# Reading a nanobody interface on a ubiquinol-cytochrome C chaperone

The starting design is a nanobody that lays its CDR3 loop across a mostly helical face of a ubiquinol-cytochrome C chaperone from a Rhodospirillaceae bacterium. The target sequence may be just one domain of that protein. Every structure here is computed, and every change in binding is a prediction rather than a measurement.

Target: MTLLDRFSTIFDKDRRRNRASAGALYACIVAAARHEHFYRVRGVPDTLDGRFELLALHVVLVCRRLAAEGPAGAAAGQHLFDVMIEDLDMNLRELGVNDPSLGRRVKEMARAFYGRCGAYAAALDGGDRPALEGAVARNLYGTLDPAPANVTWAADYIEAVAGALDRLSLPAVAAADIRFPEPGS

Starting nanobody: QVQLQESGGGLVQAGGSLTLSCAVSGLTDSDDAVGWFRQAPGKEREFVAAIRLGSGTTYYTDSVKGRFTISRDNAKNTVFLQMNSLKPEDTAVYYCAALEGAFGNGGYYENEYDYWGQGTQVTVSS

Predicted structure:
Amino acid sequence: MTLLDRFSTIFDKDRRRNRASAGALYACIVAAARHEHFYRVRGVPDTLDGRFELLALHVVLVCRRLAAEGPAGAAAGQHLFDVMIEDLDMNLRELGVNDPSLGRRVKEMARAFYGRCGAYAAALDGGDRPALEGAVARNLYGTLDPAPANVTWAADYIEAVAGALDRLSLPAVAAADIRFPEPGS
Amino acid sequence: QVQLQESGGGLVQAGGSLTLSCAVSGLTDSDDAVGWFRQAPGKEREFVAAIRLGSGTTYYTDSVKGRFTISRDNAKNTVFLQMNSLKPEDTAVYYCAALEGAFGNGGYYENEYDYWGQGTQVTVSS
């Protein structure tokens, strides 16, 4: 084995391990975002739109936590985002959306996700509870006019998730050693 | 290619009404949306209302619910903002904006919108 082959193997292993770690993290996030409580009890629509909003919410919270850890955290966040986009792209293909415009739809998904990042992060960073509840009502419920108790509950859940993430080390988050607060407990 | 032109702004007394129009060209009707934003002097531009062109679903910021109505004339590709019970706090430059390909419950955030009109002034006197 030449020195070049050894370096190539080392770099490939690190990249594969980082992608596998991001995949595990994403799977953990998806499991949390798909919890029945959001749909059955709190009235988030179990539709493509509602599923996207809950997924985006959880990814935003994890990416916000990762960004607090400097360049290594930012890189982990980018890998997580890439895995999410890959998954959403596959879901669209399974629904029969398989045409030349798919690259444009990926850009549209990224822009939509970025909008949620701004809304949730700004509210949490500023301690602005009314802004957080406004973002919840708009993003999770859209035009449904949810009961105020459901909006309050969701905002409490978001703060609990953010708090739980703040107490975890970067290695724990990157290793998908995350226990999201159980909805309904 | 997408072009937006607002009209209908002006001066109106508090309690009065105005209708803004946005002539839209170059959009497909699938997942696209048209929205209204406003910017008061010294303030950030803020969301007012939006309509999904395919479904006709409408969205409003809380401060205008029950007073403003967004609608579309499909035959003329025109989006309207009917503003009733106007207050001095509604004074702003109003912008029409277009969003290609909304996801989720999108259309609330300025950074989702690709195309913007020139703006039309609405002034509500007390």

Residues are numbered sequentially along each chain, without an antibody numbering scheme. The binder's Phe103 rests against the target's Phe52, Glu108, Met109 and Ala112, while its Asn105 and Tyr109 hydrogen-bond to target Asn139. Binder Tyr108 lies on target Arg138, and binder Glu112 and Asp114 form salt bridges with target Arg116 and Arg111, respectively. Outside CDR3, Tyr59 meets target Thr143 and Thr61 hydrogen-bonds to target Arg138.

All swaps are in the binder. Each mutant is made from, and compared with, the parent sequence, meaning the best design so far.

## 1. What does Asn111→Ile do in CDR3?

This swap is expected to help. Asparagine only grazes the target's Arg111, Tyr114 and Gly115, whereas isoleucine packs against Tyr114. A branched hydrocarbon probably suits that aromatic surface better than a polar amide. The mutant becomes the parent sequence.

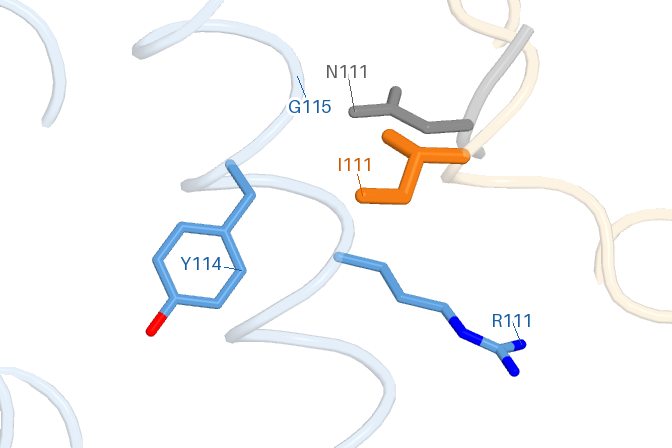
Asn111→Ile, with the old side chain in gray, the new one in orange, and target Arg111, Tyr114 and Gly115 in blue. Dashes in these pictures mark polar contacts in a single prediction; the text follows the consensus of the predictions, so the two can differ.

## 2. How do Phe103→Glu and Gly104→Phe fare together?

The pair underperforms badly in silico, with no reliable binding pose. Phe103 normally sits among target Phe52, Leu92 and Met109, a greasy patch poorly suited to a charge. Gly104 lies near target Asp49 and Glu53, where a ring may not fit. Either swap could be responsible.

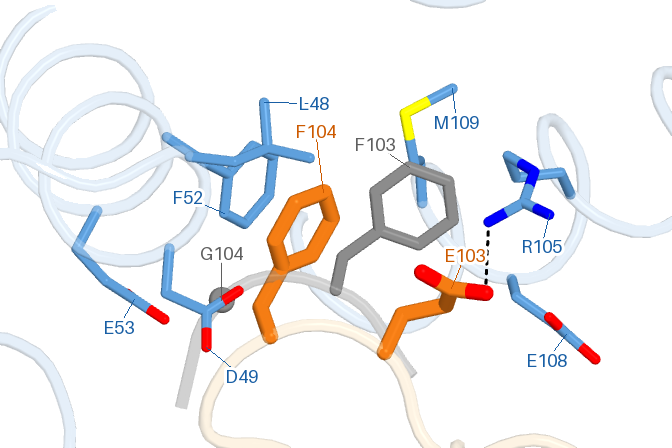
Phe103→Glu and Gly104→Phe with target Asp49, Phe52, Glu53 and Met109.

## 3. What happens with Gly101→Phe and Ile111→Asn?

Predicted affinity is lower. Phe101 packs against target Arg104 and Arg105, and binder Asp29 and Asp31 gain salt bridges to Arg105. However, Asn111 trades the Tyr114 packing for a hydrogen bond to the backbone of target Arg111, and binder Phe103 leaves target Ala112. Undoing the first swap plausibly contributes, though the phenylalanine's own effect is unknown.

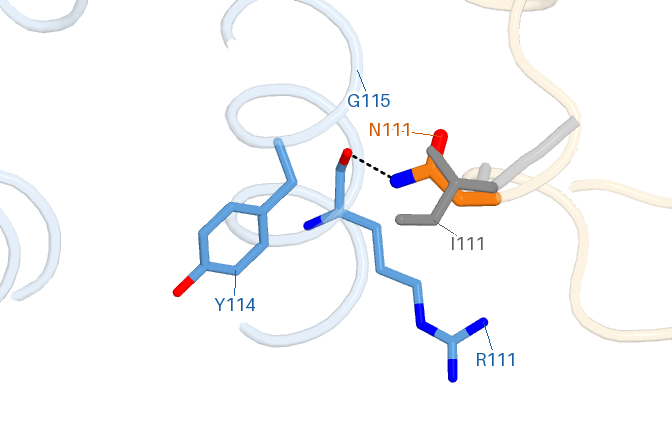
Ile111→Asn beside target Arg111, Tyr114 and Gly115.

## 4. Does Gly101→Leu change anything?

Predicted affinity is essentially unchanged, so the parent sequence stays. Glycine hardly reaches target Glu108, while leucine packs on both it and Arg105, and binder Glu100 pairs with target Arg104. Meanwhile, binder Asp114 loses its packing on target Arg111 and approaches the like-charged Glu108. These changes may cancel.

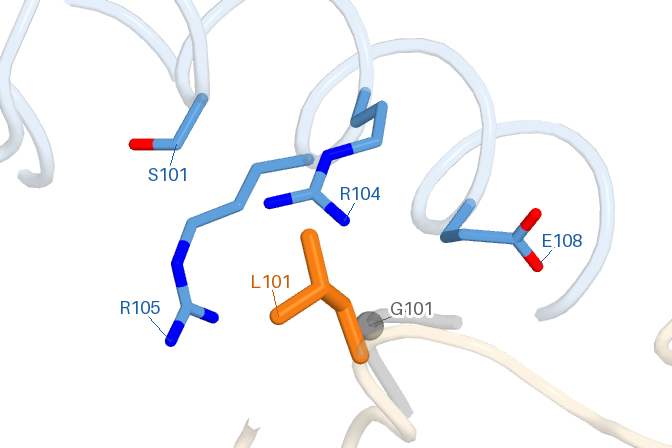
Gly101→Leu among target Arg104, Arg105 and Glu108.

## 5. What comes of Asn105→Arg?

The result is a large predicted loss, and the mutant cannot be placed with confidence. Asn105 fits against target Glu53 and Gly142, hydrogen-bonding to Glu53 and the backbone of Asn139. Although an acidic neighbor might seem to invite arginine, this niche probably needs a short polar side chain.

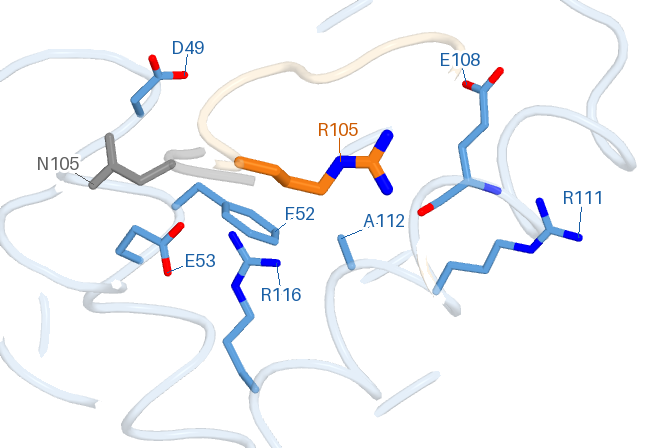
Asn105→Arg laid onto the earlier pose, with target Asp49, Glu53 and Arg116.

## 6. What about Ile111→Asn with Glu112→Asp?

These swaps are expected to hurt greatly, and no dependable pose emerges. In the parent sequence, Ile111 packs on target Tyr114 and Glu112 forms a salt bridge with target Arg116. The starting design docks with Asn111, so the shorter aspartate may be struggling to reach Arg116, but it is never tested beside isoleucine.

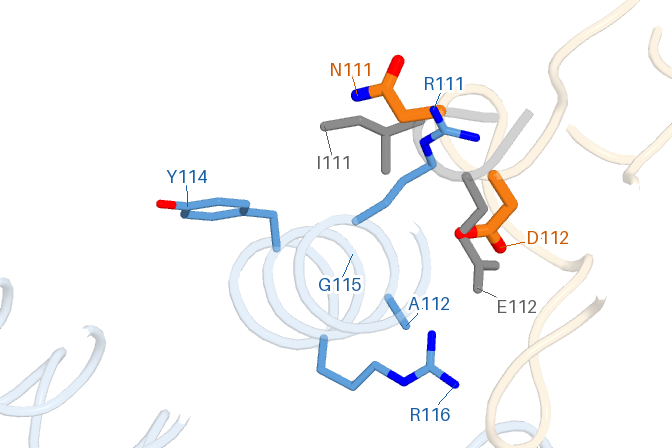
Glu112→Asp and Ile111→Asn with target Arg111, Tyr114 and Arg116.

## 7. How does the binder respond to Arg52→Ile and Tyr113→Gly?

Predicted affinity is far lower, with no credible pose. Arg52 in CDR2 has no steady target contact, and Tyr113 in CDR3 only brushes target Arg111, so contacts do not explain this. One or both may support the binding loop's shape.

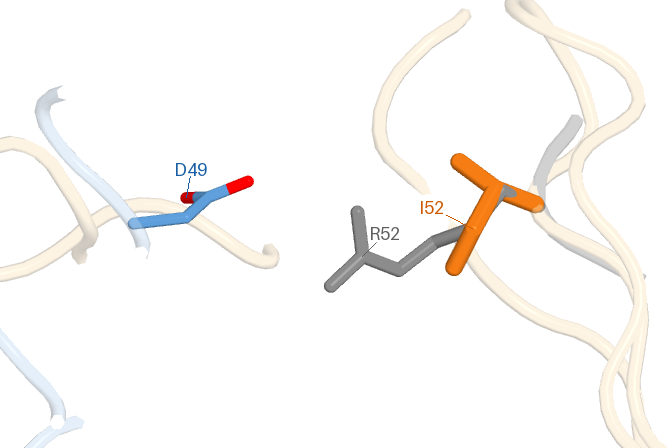
Arg52→Ile laid onto the earlier pose, near target Asp49.

## 8. What is the effect of Ile111→Gly?

This mutant underperforms by a wide margin in silico. The packing on target Tyr114 disappears, leaving glycine in faint contact with target Arg111, and binder Asp114 stops packing on that arginine. Removing the side chain probably both uncovers Tyr114 and loosens the loop.

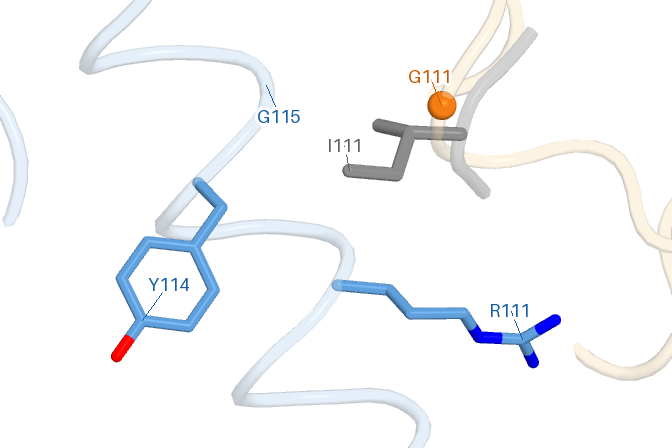
Ile111→Gly beside target Arg111, Tyr114 and Gly115.

## 9. Where does Gly107→Pro lead?

It brings a predicted gain and joins Ile111 in the parent sequence. Neither glycine nor proline holds a steady target contact here, but their CDR3 neighbors adjust. Gly104 hydrogen-bonds through its backbone to target Asp49, Asn105 bonds to the backbone of target Leu140, and Tyr109 packs on target Arg116. Asn105 loses its packing on target Gly142, as does Asp114 on target Arg111. Proline may stiffen the loop in a useful shape.

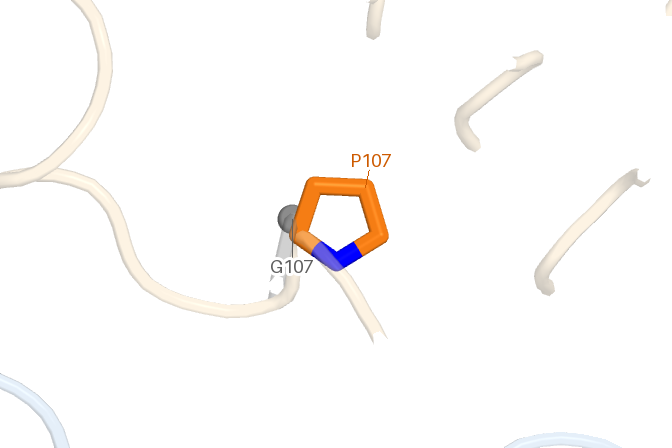
Gly107→Pro, with no target residue close enough to draw.

## 10. What follows from Gly104→Ser and Tyr113→Asp?

A large predicted loss follows, and the pose becomes uncertain. Gly104 supplies the backbone bond to target Asp49, which even a small side chain might disturb. Tyr113 has no lasting target contact but may brace the loop. The two effects cannot be separated.

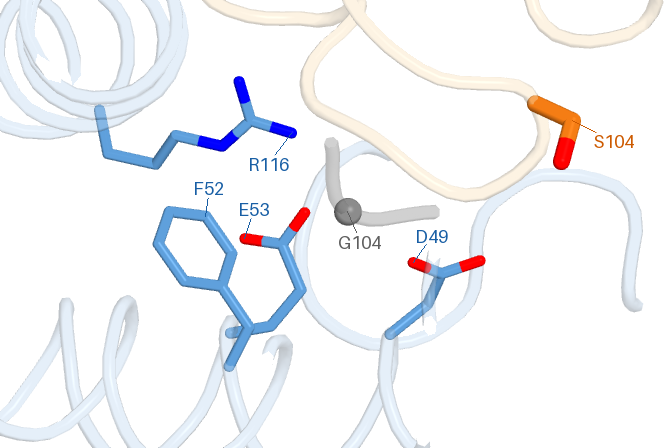
Gly104→Ser laid onto the earlier pose, with target Asp49, Phe52, Glu53 and Arg116.

## 11. How do Tyr109→Phe and Ile111→Asp compare with the parent sequence?

They underperform in silico, and the pose shifts. Tyr109 lies across target Gly115, Arg116 and Ala119 and hydrogen-bonds to Arg138 and Asn139. Phenylalanine, lacking the hydroxyl, loses those bonds and packs on target Arg138 and Leu144. Asp111 forms a salt bridge with Arg138 in place of the Tyr114 packing. The new contacts apparently fail to repay the old ones, though neither swap can be blamed alone.

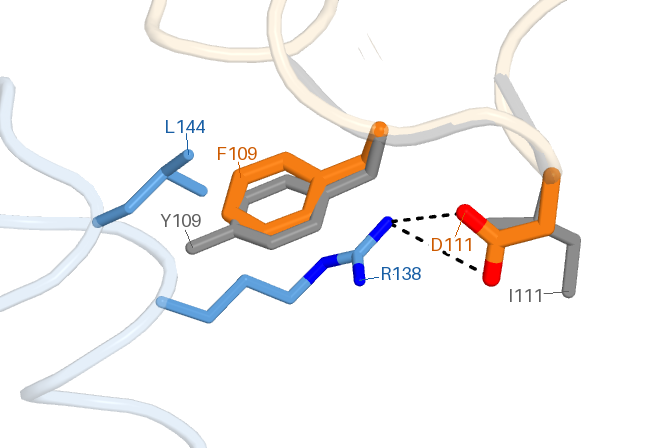
Tyr109→Phe and Ile111→Asp with target Arg138 and Leu144, the old binder laid onto the new pose.

## 12. What do Thr58→Arg and Tyr108→Lys do?

Together they are expected to hurt severely, leaving no trustworthy pose. Thr58 in CDR2 only skims target Thr143, while Tyr108 packs on target Arg138. Lysine would replace that ring with a positive charge beside another positive charge, a plausible problem, although Arg58 may also contribute.

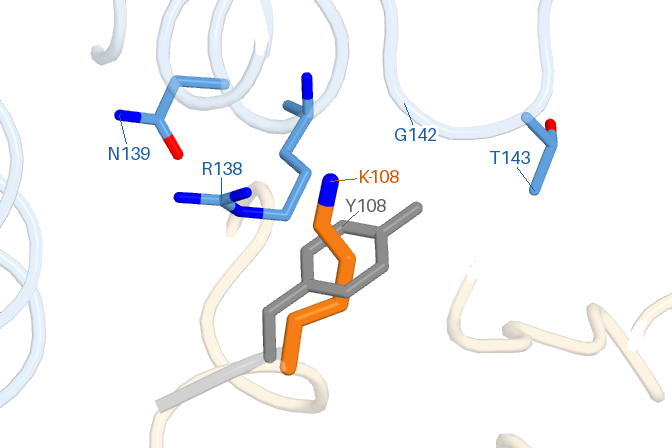
Tyr108→Lys laid onto the earlier pose, with target Arg138, Asn139, Gly142 and Thr143.

## 13. How does Gly101→Lys work with Ile111→Trp?

Predicted affinity is much lower. Lys101 packs on target Glu108, and Trp111 rests on target Gly115 instead of Tyr114. Binder Asn105 gains contacts with target Arg116 and Gly142 but loses its bond to Leu140, while binder Phe103 and Tyr109 stop packing on target Arg105 and Arg116, respectively. Added bulk at either position may displace the loop.

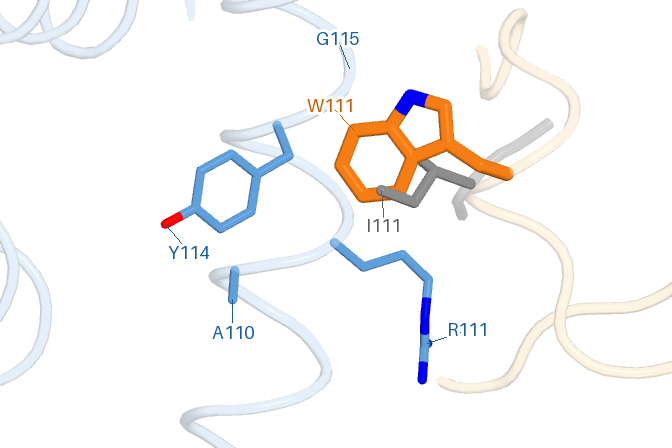
Ile111→Trp beside target Arg111, Tyr114 and Gly115.

## 14. What does Gly101→Pro bring?

It brings a large predicted loss. Where glycine scarcely meets target Glu108, proline packs on Arg105 and Glu108, just as the neutral leucine does, so contacts do not explain the difference. Proline's restricted backbone and missing amide hydrogen may be a poor fit here.

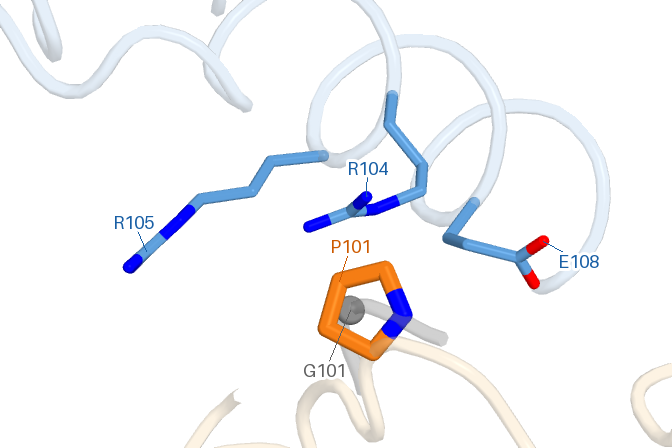
Gly101→Pro among target Arg104, Arg105 and Glu108.

## 15. What happens with Asp32→Pro and Thr58→Asp?

The mutant outperforms in silico, and both swaps enter the parent sequence. Position 32 in CDR1 has no steady target contact before or after, and position 58 stays at the fringe of target Thr143. Binder Gly101 gains a backbone hydrogen bond to target Glu108, although binder Asp114 also nears that like charge. The benefit is probably indirect and cannot be assigned to either swap.

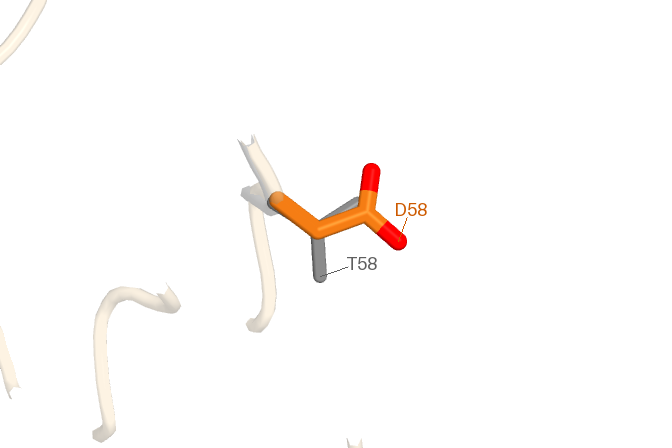
Thr58→Asp, with no target residue close enough to draw.

## 16. What does Gly104→Asn do?

Predicted affinity is far lower, and the binder adopts a different pose. Glycine's backbone bond to target Asp49 gives way to asparagine packing on target Tyr114 and Gly118. Together with the phenylalanine and serine mutants, this single swap suggests that the original arrangement leaves little room for a side chain.

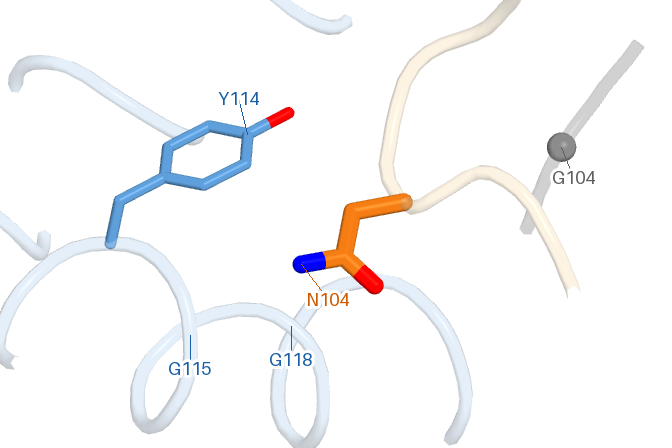
Gly104→Asn with target Tyr114, Gly115 and Gly118, the old binder laid onto the new pose.

## 17. How does Tyr108→Arg fare?

It is expected to hurt badly, and no convincing pose is found. Tyrosine packs on target Arg138 and hydrogen-bonds to the backbone of Gly142. As with lysine earlier, repulsion from Arg138 is a likely cause, and this time no second swap clouds the result.

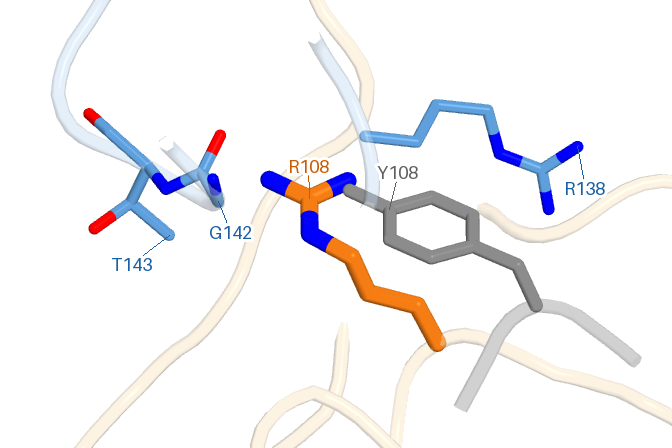
Tyr108→Arg near target Arg138, Gly142 and Thr143.

## 18. What about Tyr108→Ile?

This is a predicted loss, though milder than with arginine. Isoleucine still packs on target Arg138 but cannot make tyrosine's hydrogen bond to Gly142. Binder Tyr109 also loses its bond to Arg138, while binder Glu100 gains packing on target Arg104. Neutral bulk seems to do only part of tyrosine's job.

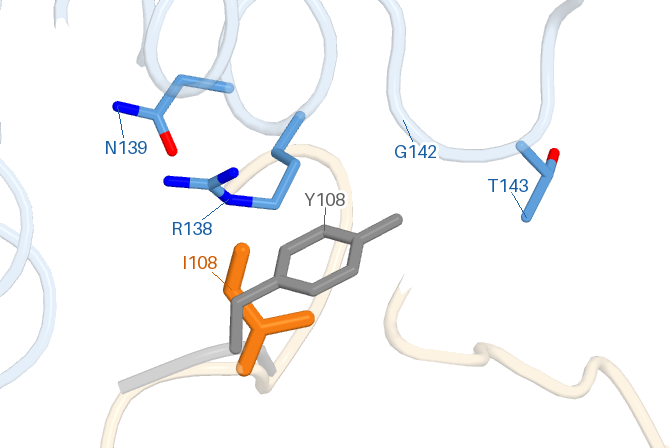
Tyr108→Ile near target Arg138, Asn139, Gly142 and Thr143.

## What this target wants from a binder

The best design is mutant 15, which carries Asp32→Pro, Thr58→Asp, Gly107→Pro and Asn111→Ile. It far outperforms the starting design in silico, and its interface is modelled with confidence.

Final nanobody: QVQLQESGGGLVQAGGSLTLSCAVSGLTDSDPAVGWFRQAPGKEREFVAAIRLGSGTDYYTDSVKGRFTISRDNAKNTVFLQMNSLKPEDTAVYYCAALEGAFGNGPYYEIEYDYWGQGTQVTVSS

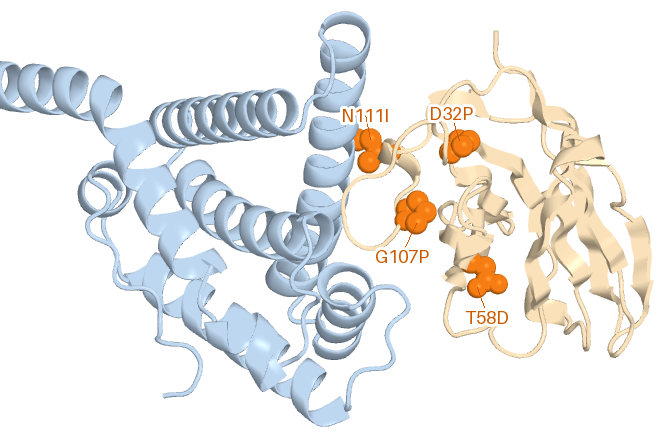
The final complex, with the target pale blue, the binder pale orange and the side chains that differ from the start as orange spheres.

The predictions favor an interface carried by CDR3. Binder Phe103 covers the target's hydrophobic Phe52, Leu92 and Met109. Glycine at 104 bonds through its backbone to target Asp49, and the short amide of Asn105 reaches the backbone of target Asn139 and Leu140. Tyrosines at 108 and 109 combine packing with hydrogen bonds around target Arg138, Asn139 and Gly142. A medium-sized hydrophobic residue at 111 meets target Tyr114, while binder Glu112 and Asp114 pair with target Arg116 and Arg111.

Away from direct contact, the predictions favor proline at binder position 107 and the combination of Pro32 with Asp58. They argue against proline at 101, a side chain at 104, arginine at 105, positive charge at 108 and glycine at 111. Changes to Arg52, Phe103, Tyr109, Glu112 and Tyr113 also call for caution, although each appears only in an unfavorable pair of swaps.